# Fitting a minibinder to a DUF861 protein

An arginine stands on one strand of this site, offering a binder both a charged tip and a long hydrocarbon stem to lean against. It belongs to the target, a DUF861 domain-containing protein from Actinomycetota, and its partner here is a helical minibinder of 70 residues. Every structure and outcome below is a computational prediction, and none comes from an assay.

Target sequence: MGASLAPRLPVTTTEESRMAPTAPHFDDPLTLALDVIGPKPNATRGEPVESGKVLFSDAHSETGVWECTAGAFAARREGYRETFCVIAGRGVLRNEDGTETQLAPGALVVTPEGWVGEWDITETVRKVYVVSYTEPRAA

Starting binder: MREALRETLRAVIQGRIKAWKLYRVLGPFEEEEVLRLLEELARDASPEERKRAARQVRAVLYVYNNPRVR

Predicted complex (target, then binder):
Amino acid sequence: MGASLAPRLPVTTTEESRMAPTAPHFDDPLTLALDVIGPKPNATRGEPVESGKVLFSDAHSETGVWECTAGAFAARREGYRETFCVIAGRGVLRNEDGTETQLAPGALVVTPEGWVGEWDITETVRKVYVVSYTEPRAA
Amino acid sequence: MREALRETLRAVIQGRIKAWKLYRVLGPFEEEEVLRLLEELARDASPEERKRAARQVRAVLYVYNNPRVR
């Protein structure tokens, strides 16, 4: 059932009978048309261009599909973590300790809160992602 | 401290480290201060080194100031 905080009024059964939300679904993220966002302002090499579409968003998280063309850019996670599955493309994440996390179709990756590093994309990467906020957002 | 920022920037200019390592040393400094120091330290660098370092440092500053950028 939904997690709404009902008032302690004995008043109406209609508020207590509110239906649970439906479970939305999203077809085929492999072929979903994405909106071009533009060149990454944080690029360190090349001219990577990102595209994306937010499919679901609430106070706790954002789910979507993202794509970025070849190039490198600096990144960090402040106030959120990101879980993503690479569904097309190739590259690496360079971690602060010098290790590399491989990006290839089927890779399931978590960049936790506080992660800092670099994306280095060699073939356009498409990912399905969930951004999870450290603190719930108002709105 | 300022000395750690200077050494890190010098290493970036010389290509010894990547600019995202700046995250460890940026915290107490305003963007304008970091950019002025970069110009000072890169004064004797080649035009190619200056351009590369400036691009990389500005990218890191952008991410530092815009934490939701991926």

Each mutant is made from the best design so far, called the parent, and compared with it. Edits are always to the binder.

## Helix 2 and its neighbors

Q: Binder Trp20 lies across target Arg94, Asn95, Glu96, Gly117 and Glu118. What does Trp20Arg do?

A: It is predicted to be tolerated, with no real gain, so the parent stays. The arginine packs only against Gly117 but hydrogen-bonds to the backbone of Asn95. That bond may offset the lost packing.

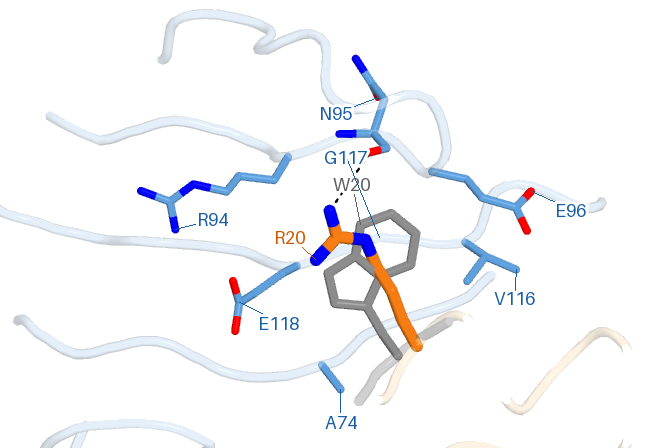
Trp20Arg near target Asn95 and Gly117, with the old side chain gray, the new one orange and target residues blue. Each close-up shows one of several predicted models, with close polar atoms joined by dashes; the text goes by what most predictions agree on, which may be fewer bonds.

Q: Binder Tyr23 rests on target Arg76 and Val116. How does Tyr23Phe, which removes its hydroxyl, compare?

A: It is predicted to bind more tightly and becomes the parent. The ring keeps the same partners, so contacts alone do not explain the gain. A plain hydrocarbon probably suits the valine and the arginine's stem better.

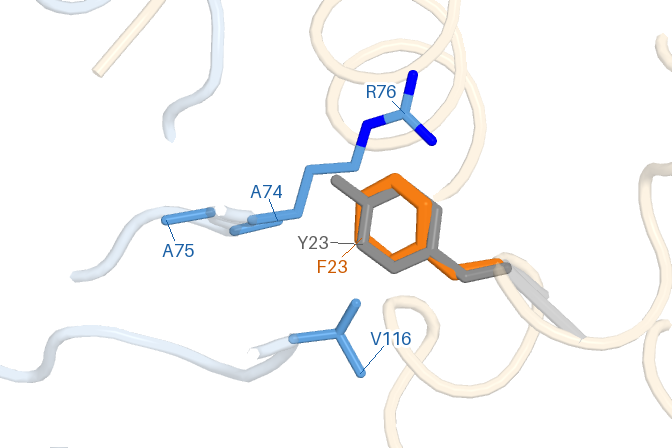
Tyr23Phe beside target Arg76 and Val116.

Q: Binder Trp20 covers target residues 94–96 and 116–118. On helix 4, Val63 touches target Asn42 and residues 74–76, while Tyr64 packs on Arg76 and makes a backbone hydrogen bond to it. What about Trp20Phe, Val63Phe and Tyr64Phe together?

A: This mutant comes out behind in the prediction. Phe20 loses Arg94, Phe63 loses Ala74, and Phe64 loses the hydrogen bond. Any of these could contribute.

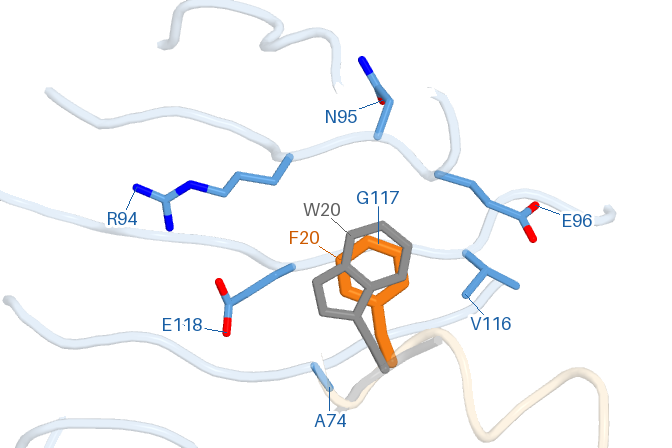
Trp20Phe near target Arg94, Asn95 and Glu96.

## Salt bridges and the binder's tail

Q: Binder Phe23 sits on target Arg76 and Val116, while Arg24 and Arg70 form salt bridges with target Glu96 and Glu62, respectively. What follows from Phe23Tyr, Arg24Met and Arg70Ser?

A: The set is predicted to be severely damaging, and no reliable bound arrangement emerges. The starting design docks with Tyr23, so suspicion falls on the lost positive charges, though no single edit can be blamed.

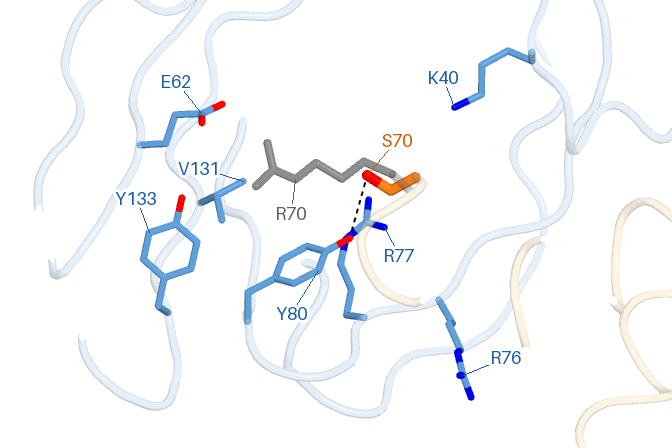
Arg70Ser near target Glu62, Tyr80 and Val131.

Q: What if only the tail's Arg70, partner of target Glu62, changes, through Arg70Ile?

A: The edit is predicted to impair binding. Isoleucine finds target Tyr80, but that nonpolar contact apparently cannot replace the salt bridge.

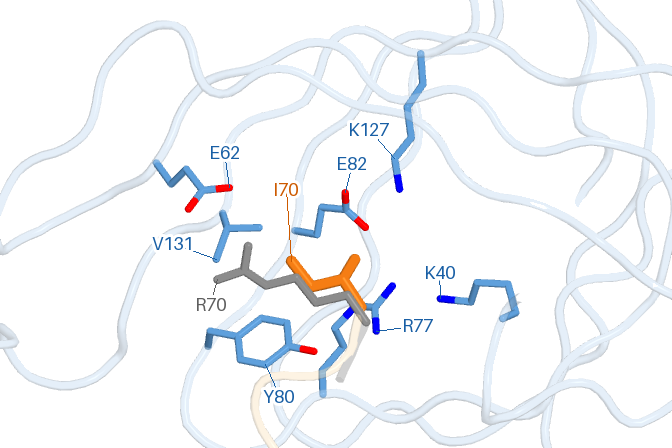
Arg70Ile near target Glu62 and Tyr80.

## Along helix 4

Q: Binder Val63 nestles against target Asn42, Ala74, Ala75 and Arg76. How does Val63Ile fare?

A: It is level with the parent by the score and is not kept. Isoleucine holds the same partners and adds a backbone hydrogen bond to Arg76, while binder Tyr64 stops packing there. The changes may cancel.

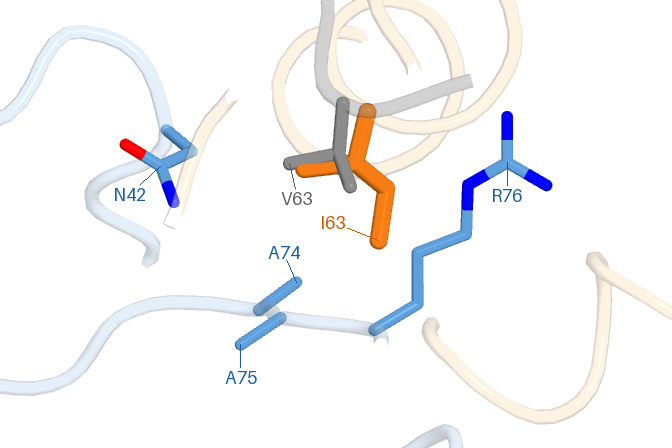
Val63Ile among target Asn42, Ala74, Ala75 and Arg76.

Q: Binder Arg55 bonds to the backbone of target Gly46 and pairs with Glu47. Binder Pro67 grazes target Glu78 and Tyr80, and Arg70 pairs with target Glu62. What do Arg55Lys, Pro67Ile and Arg70Lys do?

A: The mutant is inferior by the score. Lys55 keeps Gly46 and packs along target residues 43–45 but loses Glu47, while Ile67 remains peripheral. Lys70 keeps Glu62 and adds target Lys40, Trp66 and Tyr129. Extra contacts need not help, and the cause of the drop is unresolved.

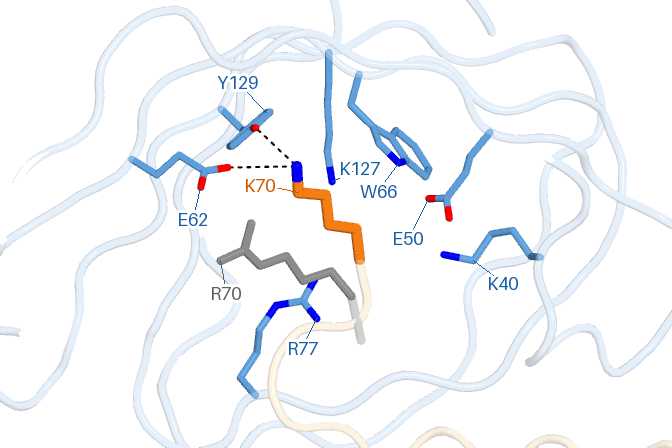
Arg70Lys near target Lys40, Glu62, Trp66 and Tyr129.

Q: Binder Lys18 sits near the like charge of target Arg94, Tyr64 packs and hydrogen-bonds at target Arg76, and Val69 touches target Asn42. What comes of Lys18Arg, Tyr64Ile and Val69Thr?

A: Together they are predicted to improve binding, and all three carry forward. Arg18 forms a salt bridge with target Glu118, Ile64 only brushes Arg76, and Thr69 stays on Asn42. The salt bridge is a plausible contributor, but the edits are not tested separately.

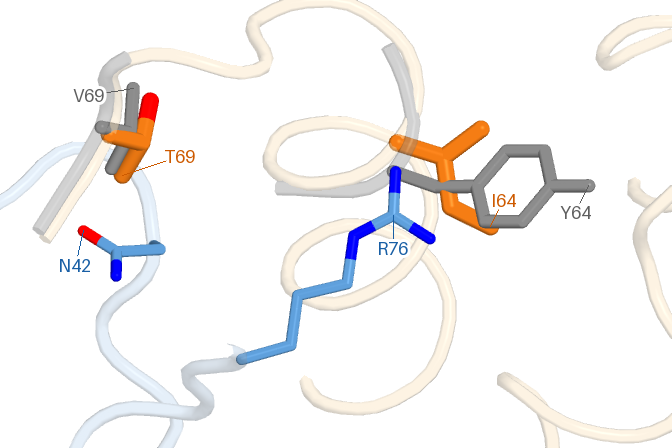
Val69Thr and Tyr64Ile beside target Asn42 and Arg76.

Q: Binder Arg55 now runs along target Ala43, Thr44 and Arg45, hydrogen-bonding to the backbones of Ala43 and Gly46. What is the effect of Arg55Ser?

A: The mutant is predicted to bind more weakly. Serine makes only glancing contact with Ala43 and Thr44, and seems too short to reach the loop's backbone.

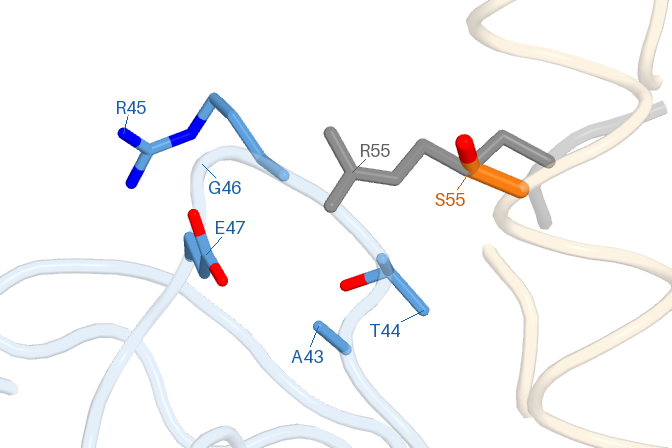
Arg55Ser beside the target loop from Ala43 to Glu47.

Q: Binder Glu49, on helix 4, has no lasting contact with the target. Does Glu49Gln matter?

A: The prediction is essentially unchanged, and the parent stands. Glutamine makes no lasting contact either, so this charge appears unimportant to the interface.

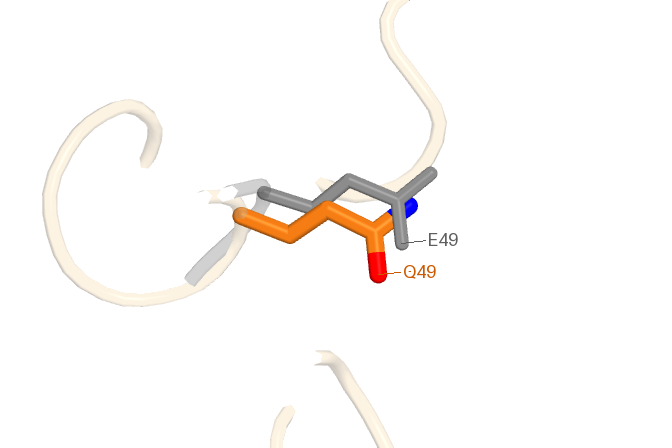
Glu49Gln, with no target residue close enough to draw.

Q: Binder Arg55 grips target residues 43–46, Tyr62 rests on target Pro41, and Ile64 skims target Arg76. How do Arg55Asp, Tyr62Gln and Ile64Leu fare?

A: They come out far behind in the prediction. Asp55 loses the hydrogen bonds, Gln62 touches Pro41 and Asn42, and Leu64 stays marginal. As with serine, shortening position 55 probably hurts, and an acid near target Glu47 could add repulsion. The other edits may share the cost.

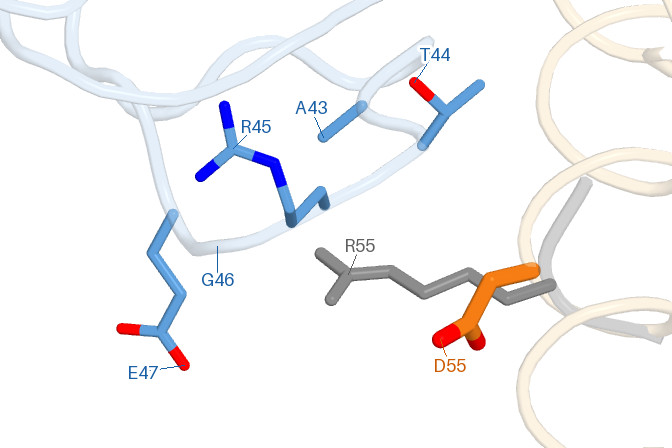
Arg55Asp near target Ala43, Thr44 and Glu47.

## The start of helix 2 and the flanking loops

Q: Binder Trp20 still spans target residues 94–96 and 116–118. What happens with Trp20Pro?

A: It is predicted to bind much more tightly and becomes the parent. Proline keeps all those partners except Val116, and binder Val63 gains packing on target Ala74 and a backbone hydrogen bond to Arg76. Proline often suits a helix's first turn, and its compact ring may let the binder seat better.

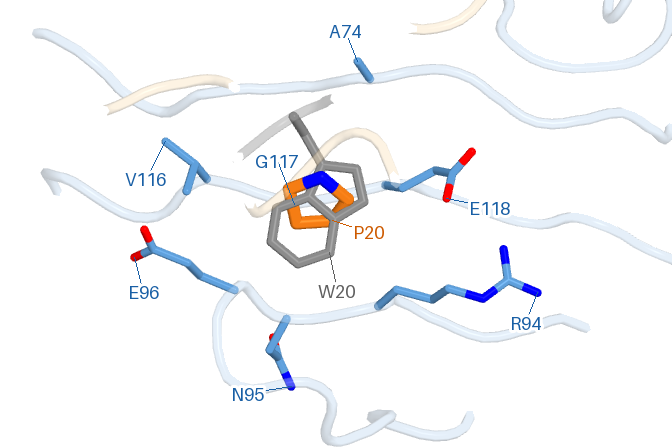
Trp20Pro against target residues 94–96 and 116–118.

Q: Binder Arg68, in the tail, lies near another positive charge, target Arg137. What does Arg68Asn change?

A: It is predicted to be neutral and is not adopted. Asparagine has no stable target contact, and binder Val63 loses its hydrogen bond. Any repulsion from Arg137 is probably mild.

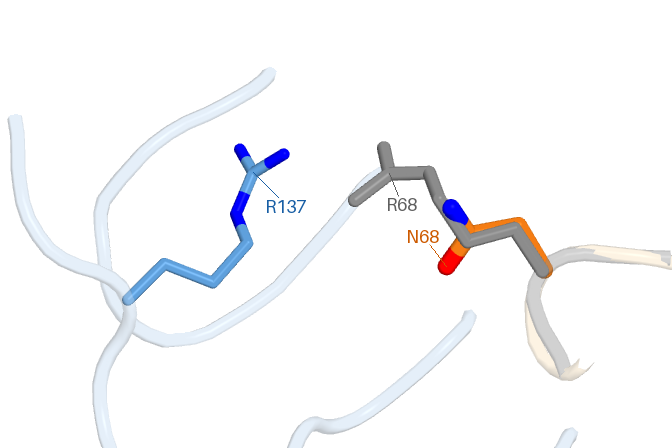
Arg68Asn near target Arg137.

Q: Binder Arg18 packs on target Arg94 and pairs with Glu118. What does reversing its charge with Arg18Glu do?

A: Binding is predicted to weaken. Glutamate still touches Arg94 but now puts a negative charge beside Glu118. The target's acid seems to set the charge preference here.

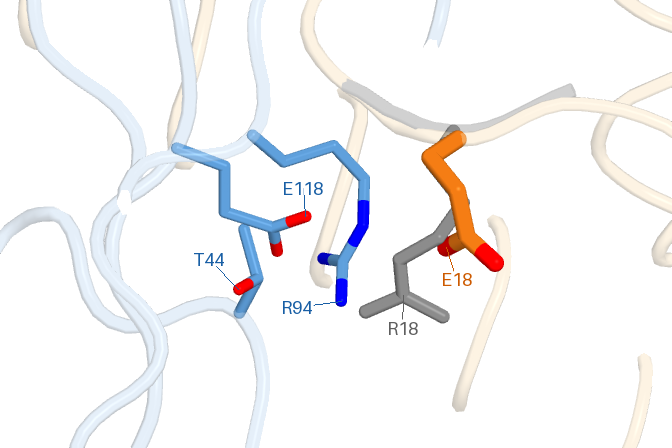
Arg18Glu near target Arg94 and Glu118.

Q: Binder Pro20 touches target residues 94–96, Gly117 and Glu118. How does Pro20Phe compare?

A: It is far inferior by the score. Phenylalanine adds target Val116, but binder Lys21 loses its hydrogen bond to the backbone of target Glu96, and binder Val63 loses Ala74 and its bond to Arg76. Like tryptophan, a bulky ring may keep the neighbors from settling.

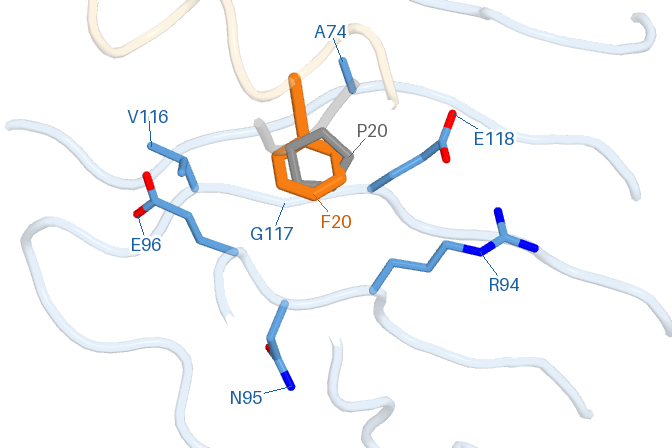
Pro20Phe near target Glu96, Val116 and Gly117.

## The Val116 patch and helix 3

Q: Binder Phe23 now touches target Ala74, Arg76 and Val116. What about Phe23Pro?

A: This edit is predicted to be damaging. Proline reaches only Val116, and binder Pro20 slips off target Asn95 and Glu96. A proline further into the helix may distort it, besides leaving a gap at Arg76.

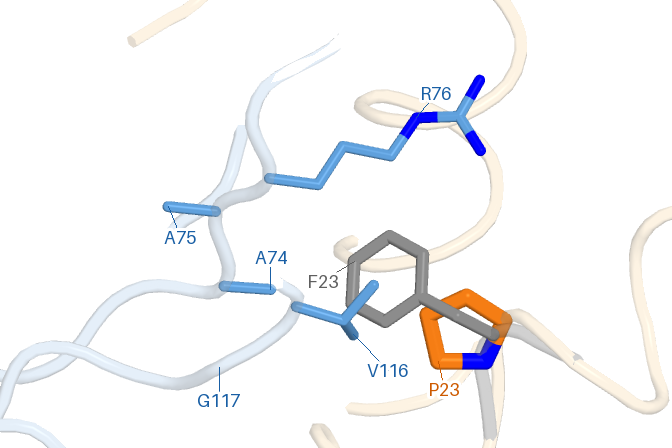
Phe23Pro near target Ala74, Arg76 and Val116.

Q: Starting from the same ring on target Ala74, Arg76 and Val116, what does Phe23Leu do?

A: It is predicted to be tolerated without gain, so phenylalanine stays. Leucine holds Arg76 and Val116, while binder Ala19 picks up Ala74. Nonpolar bulk seems to matter more than aromaticity.

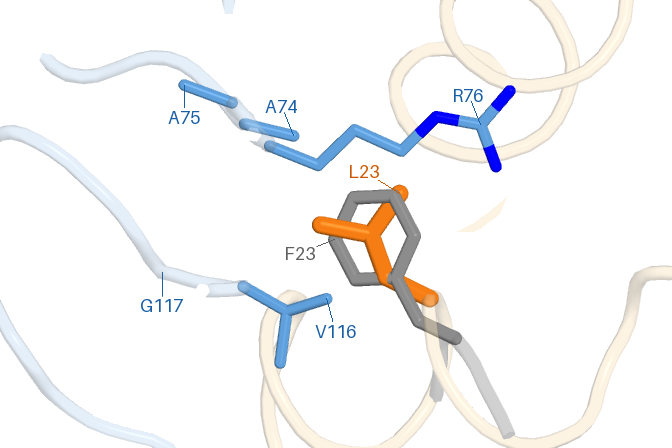
Phe23Leu beside target Arg76 and Val116.

Q: Binder Ala42, on helix 3, has no regular contact with the target. Does Ala42Ser have an effect?

A: The mutant ties with the parent in the prediction and is not kept. Serine also stays clear of the target, which likely explains the indifference.

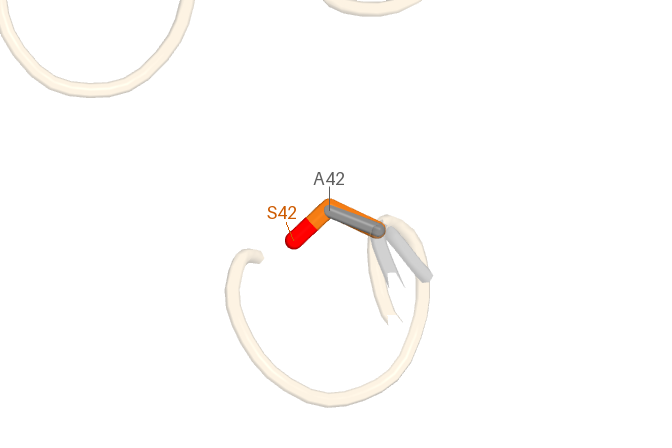
Ala42Ser, with no target residue near enough to show.

## What this target wants

The best design carries Lys18Arg, Trp20Pro, Tyr23Phe, Tyr64Ile and Val69Thr. It comes out far ahead of the start in the prediction, with a confidently modelled interface.

Best design: MREALRETLRAVIQGRIRAPKLFRVLGPFEEEEVLRLLEELARDASPEERKRAARQVRAVLYVINNPRTR

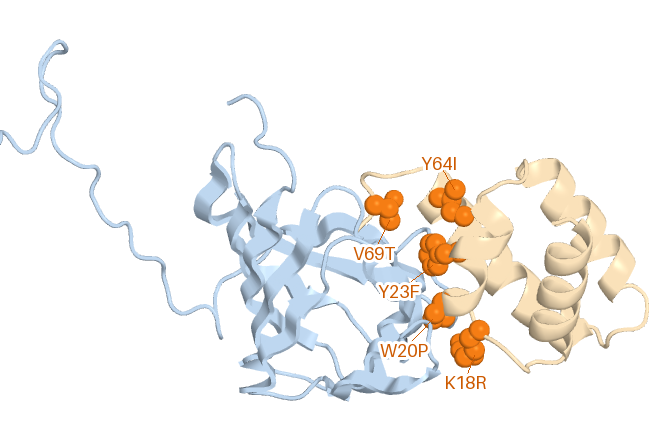
The whole complex, with the target pale blue, the binder pale orange and side chains that differ from the start as orange spheres.

On binder helix 2, the predictions favor a compact proline at 20, against target residues 94–96, Gly117 and Glu118, and phenylalanine or leucine at 23, against target Arg76 and Val116. On helix 4, they accept valine or isoleucine at 63 and favor a long arginine at 55 that reaches the backbone of target Gly46.

They also favor arginines at binder positions 18 and 70, facing target Glu118 and Glu62. Binder Arg24 pairs with target Glu96, though its contribution is never isolated. Binder positions 42, 49 and 68 appear more forgiving.

The changes they disfavor are a large aromatic ring at binder position 20, proline at 23, an acid at 18, a short side chain at 55, and trading the charge at 70 for nonpolar packing.